Client: Which surface of the target does this minibinder cover? The target is the bacterial hydrogenase maturation factor HypA.

Target sequence: MHEVGITRSIIEIAERSARDQGASKILSVTVEIGALSGVMAEAVEFCFEACSCGTFLEGATLIIEQIAGRGRCRECGTEAAIDTFTFACPACGEFALDRLQGDELRIREMEID

Starting binder: GPLRGLEIEITVTAGPSPEELARAQDRADLFVALADNPEYLTEAGLRTLARRLKEFVAYLRENGFEVEARVRPV

Predicted starting complex, target first:
């Protein structure tokens, strides 16, 4: 299941970053997950508890910020909310949507001690 | 002795509604996926997973689900 591997990657990245900064503890990790990413935030939250036990991340708070999908039509210029099933511009019907946001899967920030 | 992995089998066979059954099955699948990737867990993580599985099964049985579950150490 790809959320299990993503969760492990988040933990590994956070640990490396904390080590590079000389931190002794990570208090929180804020992760951005885009609505178009295909990653279920609830699954990442569940996996984080088990995957963080016994690691540098044990006891850290996971904060997930879900980022809405937005697109802009190259033909008519309309910006619209979009989901993974949105292929055509809702205003003009052309298959010309560019994604402005919604593909995020990254650590935005960490709170360290 | 040290816990190196878990074998988890869990099937939610009935629930209060189709929606609740689907959500319970999704959660059950996460337990299996974590157990199938023991390299992603410490021994403490495996012990936490086992505890959470026990709690999950108890919750389901108390709340109108039918669940078949088996867990054993590897």

Consultant: It covers a largely hydrophobic patch on two HypA helices, including V4, A43, F46, C47 and A50, along with the charged R8, E42 and E49 and a loop at C53. Every structure and outcome here is predicted rather than measured. Each variant is compared with the baseline, the best design so far.

Client: The first variant has R27->A and T42->Y. Binder R27 forms a salt bridge with target E42 and rests on F46, while binder T42, in a loop, hydrogen-bonds to the backbone of target C53 and touches G54.

Consultant: The pair is predicted to be very harmful. No reliable binding pose emerges, possibly because two polar anchors disappear together.

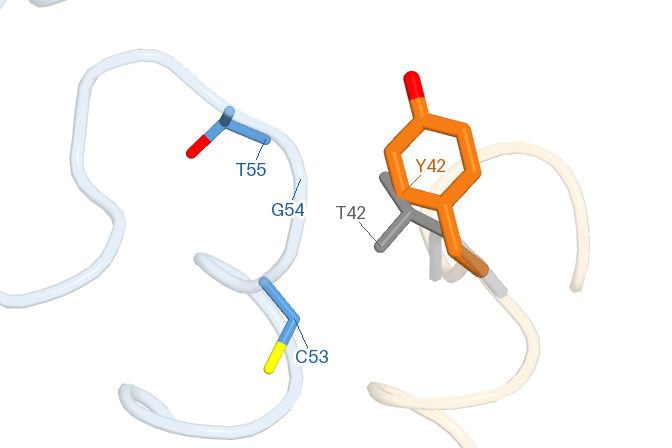
T42->Y near target C53, G54 and T55, with the old side chain gray, the new one orange and target residues blue. Each close-up shows one of several predicted models, with close polar atoms joined by dashes; only those that persist from model to model count as bonds in the text.

Client: What about A44->S and R52->F in the binder's second helix? A44 touches target C53, and R52 lies against target E49, forming a salt bridge.

Consultant: The modelled interaction gets much weaker, and the binder's placement becomes uncertain. Phenylalanine may suit the acidic E49 poorly, but its effect cannot be separated from the serine's.

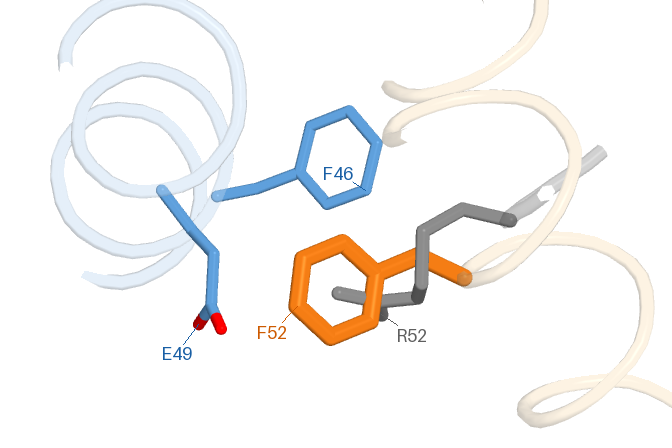
R52->F beside target F46 and E49.

Client: Suppose we combine R27->L, L34->Y and A44->E. L34, in the first helix, sits against target V4, F46 and C47; R27 pairs with target E42, and A44 meets target C53.

Consultant: Together they are predicted to be strongly harmful, leaving no dependable pose. Tyrosine may be too large for the space L34 fills, and leucine at 27 cannot make a salt bridge.

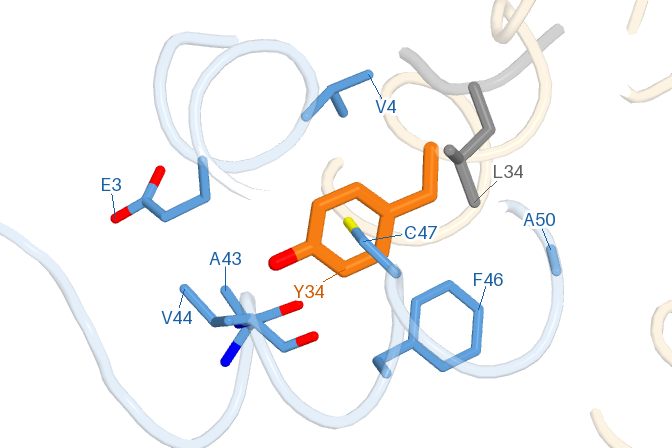
L34->Y overlaid on the earlier pose, among target V4, A43, F46 and C47.

Client: And L30->Q with L34->S? Binder L30 contacts target M1, A43 and F46, one helical turn from L34 and its patch.

Consultant: A far weaker interaction is predicted, with no clear docking position. Both replacements are polar, so they probably cover this nonpolar surface badly.

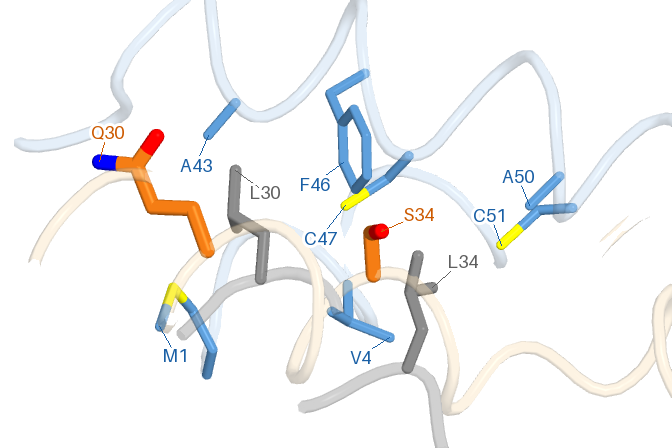
L34->S and L30->Q superimposed on the earlier pose, with target M1, V4, A43, F46 and C47.

Client: How do L34->K and R52->Y fare? They replace the leucine on target V4, F46 and C47 and an arginine paired with target E49.

Consultant: They are predicted to be very harmful, and the binder cannot be placed with confidence. Burying lysine's charge among hydrophobic residues is a likely cost, though the tyrosine may contribute.

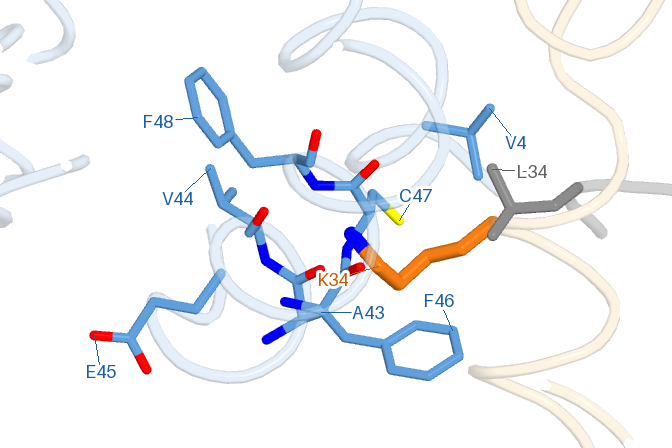
L34->K laid over the earlier pose, near target V4, F46 and C47.

Client: Take R27->M and Y40->V. R27 reaches target E42 and F46, and Y40, in the binder's loop, lies across target V4, G5 and R8.

Consultant: Modelled binding gets much weaker. There is no trustworthy pose to inspect, but losing the charge at 27, adding a branched valine to the loop, or both could be responsible.

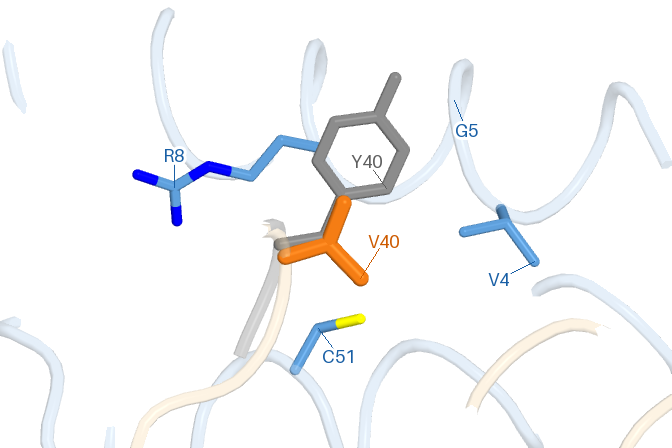
Y40->V beside target V4, G5, R8 and C51.

Client: What if that tyrosine on target V4, G5 and R8 changes by Y40->A, alongside R51->K? Binder R51 forms another salt bridge with target E49.

Consultant: This is predicted to be harmless, performing about the same, so the baseline stays. A40 touches only target R8, K51 has no persistent contact, and binder R27 loses its bridge to target E42. Those losses don't explain the unchanged result, but they suggest that neither the ring nor those bridges are indispensable.

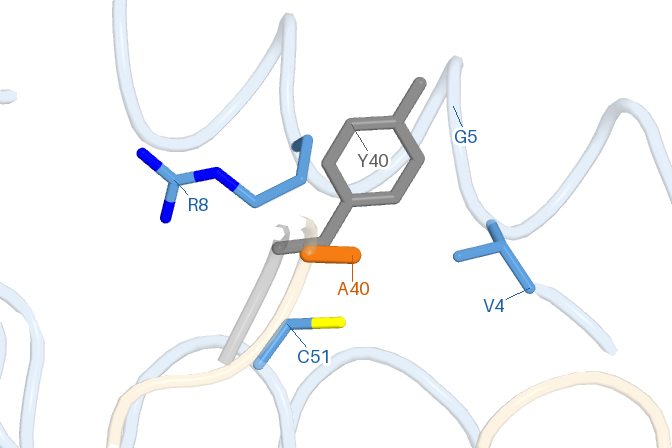
Y40->A with target V4, G5, R8 and C51.

Client: Next is A44->E with R52->Y, at the positions touching target C53 and E49 respectively.

Consultant: The modelled interaction becomes far weaker, without a settled pose. Adding a negative charge and removing a positive one may be unfavorable near the target's acidic E49.

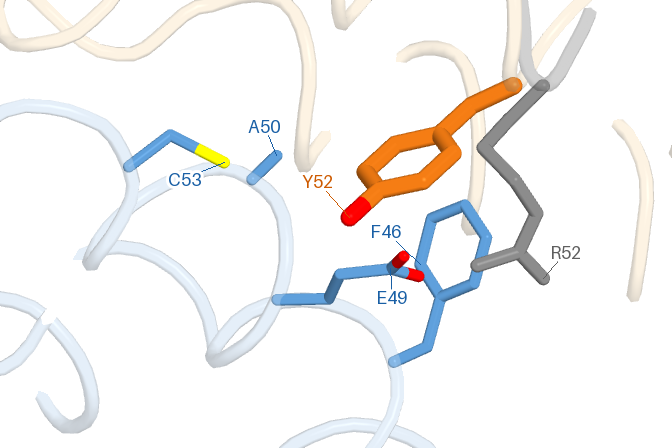
R52->Y overlaid on the earlier pose, with target F46, E49, A50 and C53.

Client: How about L30->V and L34->T, replacing the two leucines that share target F46?

Consultant: That combination is predicted to be severely harmful, and no convincing complex forms. Both replacements are shorter and branch close to the backbone, so they may reach the target poorly and destabilize the helix.

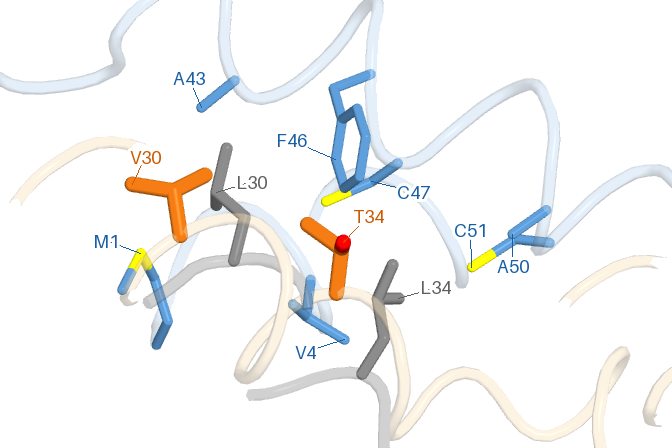
L34->T and L30->V superimposed on the earlier pose, near target M1, V4, A43, F46 and C47.

Client: What happens with D29->E and Y40->S? D29, in the first helix, only grazes target M1, while Y40 covers target V4, G5 and R8.

Consultant: The modelled interaction gets weaker. E29 makes no lasting contact, and S40 keeps only target R8. Alanine kept that same contact in a harmless variant, so the contacts don't readily explain the difference.

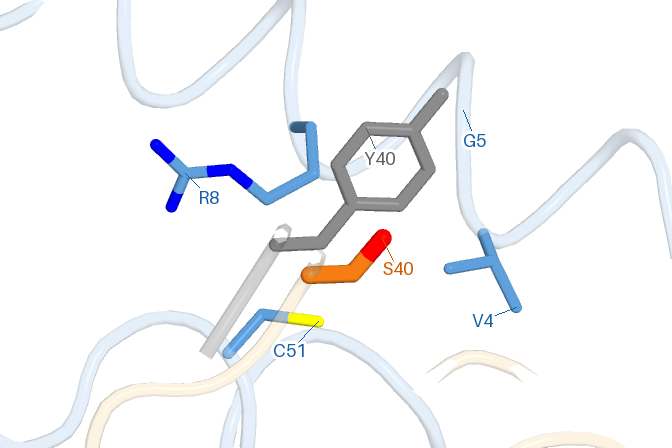
Y40->S near target V4, G5, R8 and C51.

Client: Consider Y40->F and R52->L, changing the ring on target V4, G5 and R8 and the arginine bridging to target E49.

Consultant: These are predicted to be helpful, and both enter the baseline. F40 rests on target V4 and R8, while L52 still touches target E49 without a salt bridge. Dropping the hydroxyl may suit the nonpolar V4, but neither mutation can be credited alone.

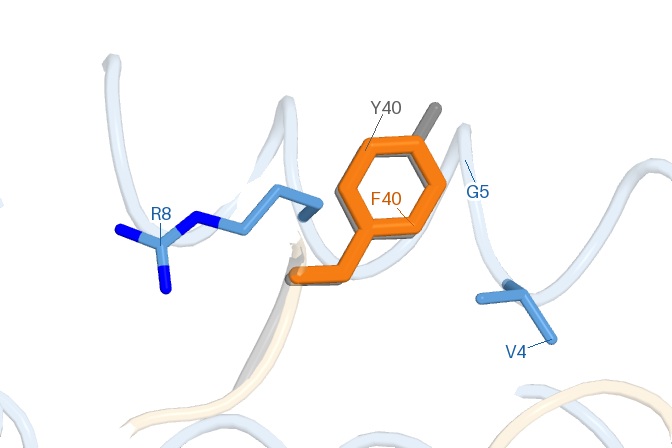
Y40->F against target V4, G5 and R8.

Client: From that baseline, what do T48->F and V71->E do? T48, in the second helix, touches target C53; V71, on a strand, has no regular target contact.

Consultant: They make the modelled interaction much weaker, with no reliable pose. The large ring might fit poorly among its present neighbors, or glutamate might disturb the binder's strand.

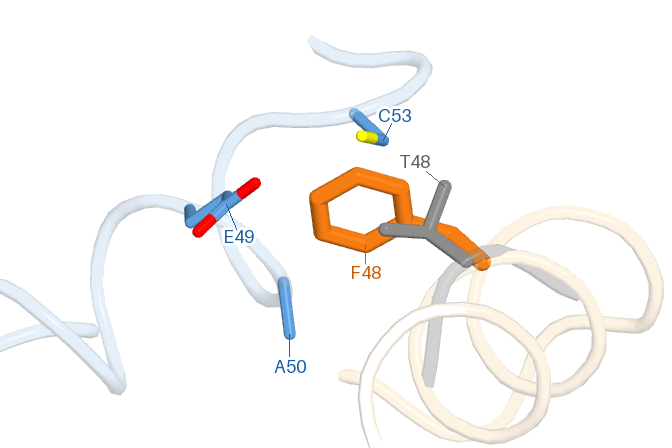
T48->F laid over the earlier pose, beside target E49, A50 and C53.

Client: And T42->M, G45->E and T48->L? T42 hydrogen-bonds to the backbone of target C53, G45 brushes target A50 and C53, and T48 leans on that same cysteine.

Consultant: The trio is predicted to be highly harmful, leaving the pose unresolved. Methionine lacks threonine's hydrogen-bonding hydroxyl, and three larger side chains could crowd the target's loop.

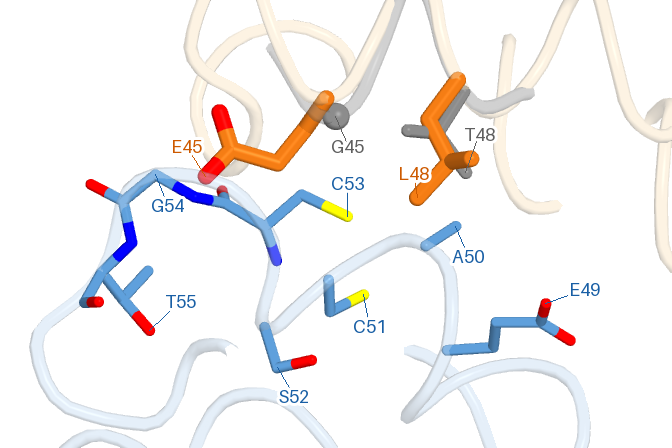
T48->L and G45->E overlaid on the earlier pose, with target E49, A50, C53 and G54.

Client: What about D26->I with T48->F? D26, in the first helix, has no stable target contact, and T48 meets target C53.

Consultant: Predicted binding is far weaker, and the placement is uncertain. Both variants with F48 have fared badly, which suggests the ring is poorly tolerated in this baseline.

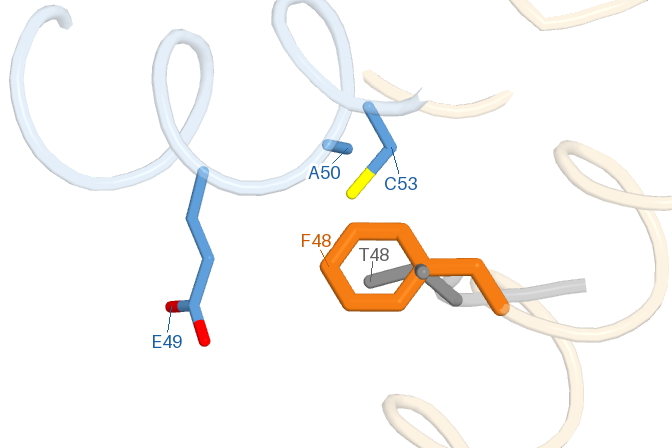
T48->F superimposed on the earlier pose, near target E49, A50 and C53.

Client: Suppose T48->F, L52->K and V71->E come together. T48 touches target C53, L52 touches target E49, and V71 has no steady partner on the target.

Consultant: The modelled interaction gets stronger, and all three join the baseline. F48 spreads over target F46, E49, A50 and C53. Binder K52 and L49 now touch target F46, while E71 stays out of contact. Only L52->K separates this from the much weaker variant with T48->F and V71->E, so lysine makes the difference in this setting. Perhaps its flexible chain accommodates the ring, one helical turn away, better than leucine does.

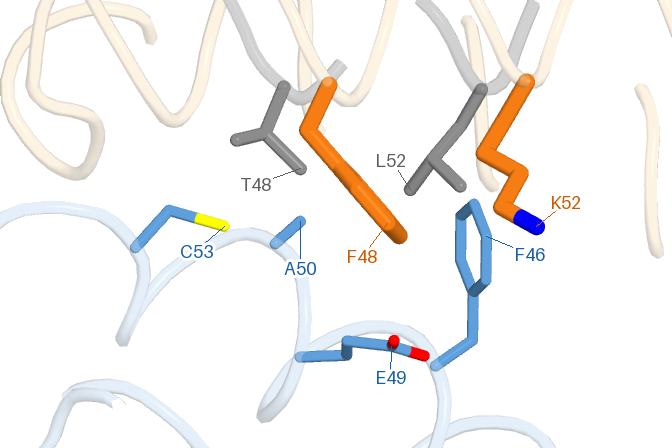
T48->F and L52->K with target F46, E49, A50 and C53.

Client: How do R27->N and L30->K compare? R27 contacts target E42 and F46, and L30 now sits among target M1, A43, F46 and C47.

Consultant: They are predicted to be very harmful, with no credible pose. Lysine probably brings charge into the hydrophobic patch, and asparagine lacks arginine's reach and charge.

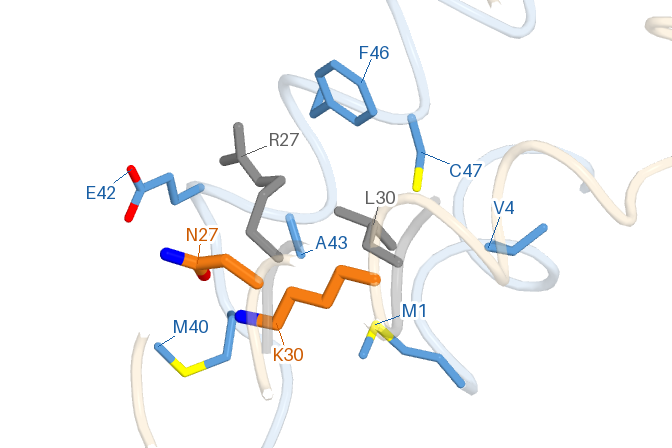
L30->K and R27->N laid over the earlier pose, near target M1, E42, A43, F46 and C47.

Client: And D26->I with F48->M? D26 now skims target M1, and F48 covers target F46, E49, A50 and C53.

Consultant: This pair is predicted to be helpful and is carried forward. I26 rests against target M40, and M48 against target E49 and C53. Binder K52 leaves target F46 to lie against E49 and form a salt bridge, while binder A44 and L49 lose their contacts with target C53 and F46 respectively. The new hydrophobic contact and charge pair may outweigh those losses, though neither mutation is isolated.

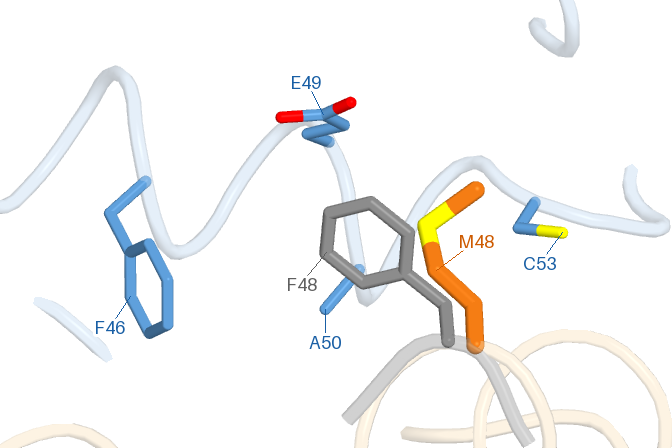
F48->M beside target F46, E49, A50 and C53.

Client: Which design is best overall?

Consultant: That latest baseline, which has a confidently modelled interface and is predicted to bind far better than the start. It carries D26->I, Y40->F, T48->M, R52->K and V71->E.

Final sequence: GPLRGLEIEITVTAGPSPEELARAQIRADLFVALADNPEFLTEAGLRMLARKLKEFVAYLRENGFEVEARERPV

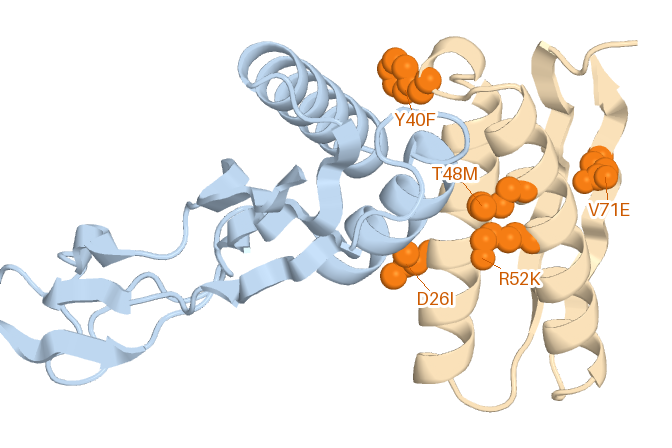
The whole final complex, with the target pale blue, the binder pale orange and side chains that differ from the start as orange spheres.

Client: So what does this target want from a binder?

Consultant: The predictions favor a hydrophobic center: binder L30, F31 and L34 around target F46, with binder L41 on target A50 and C51. F31 and L41 are never varied, so their case rests on contacts alone. In the best design, nonpolar I26 extends the coverage to target M40, and F40 to target V4 and R8, although one variant tolerates alanine at 40.

Around that center, they favor long, positive side chains facing the target's acids, R27 at target E42 and K52 at target E49, plus T42 hydrogen-bonding to the backbone of target C53. Individual salt bridges appear dispensable. Binder positions 48 and 52 are best chosen together, with flexible methionine and lysine in the best design.

The predictions argue against polar, charged, shortened or much bulkier replacements for the leucines at 30 and 34. Variants that replace R27 or T42, or enlarge A44 or G45 near target C53, also fare badly. All of those mutations come with others, so each warning is an inference from combinations.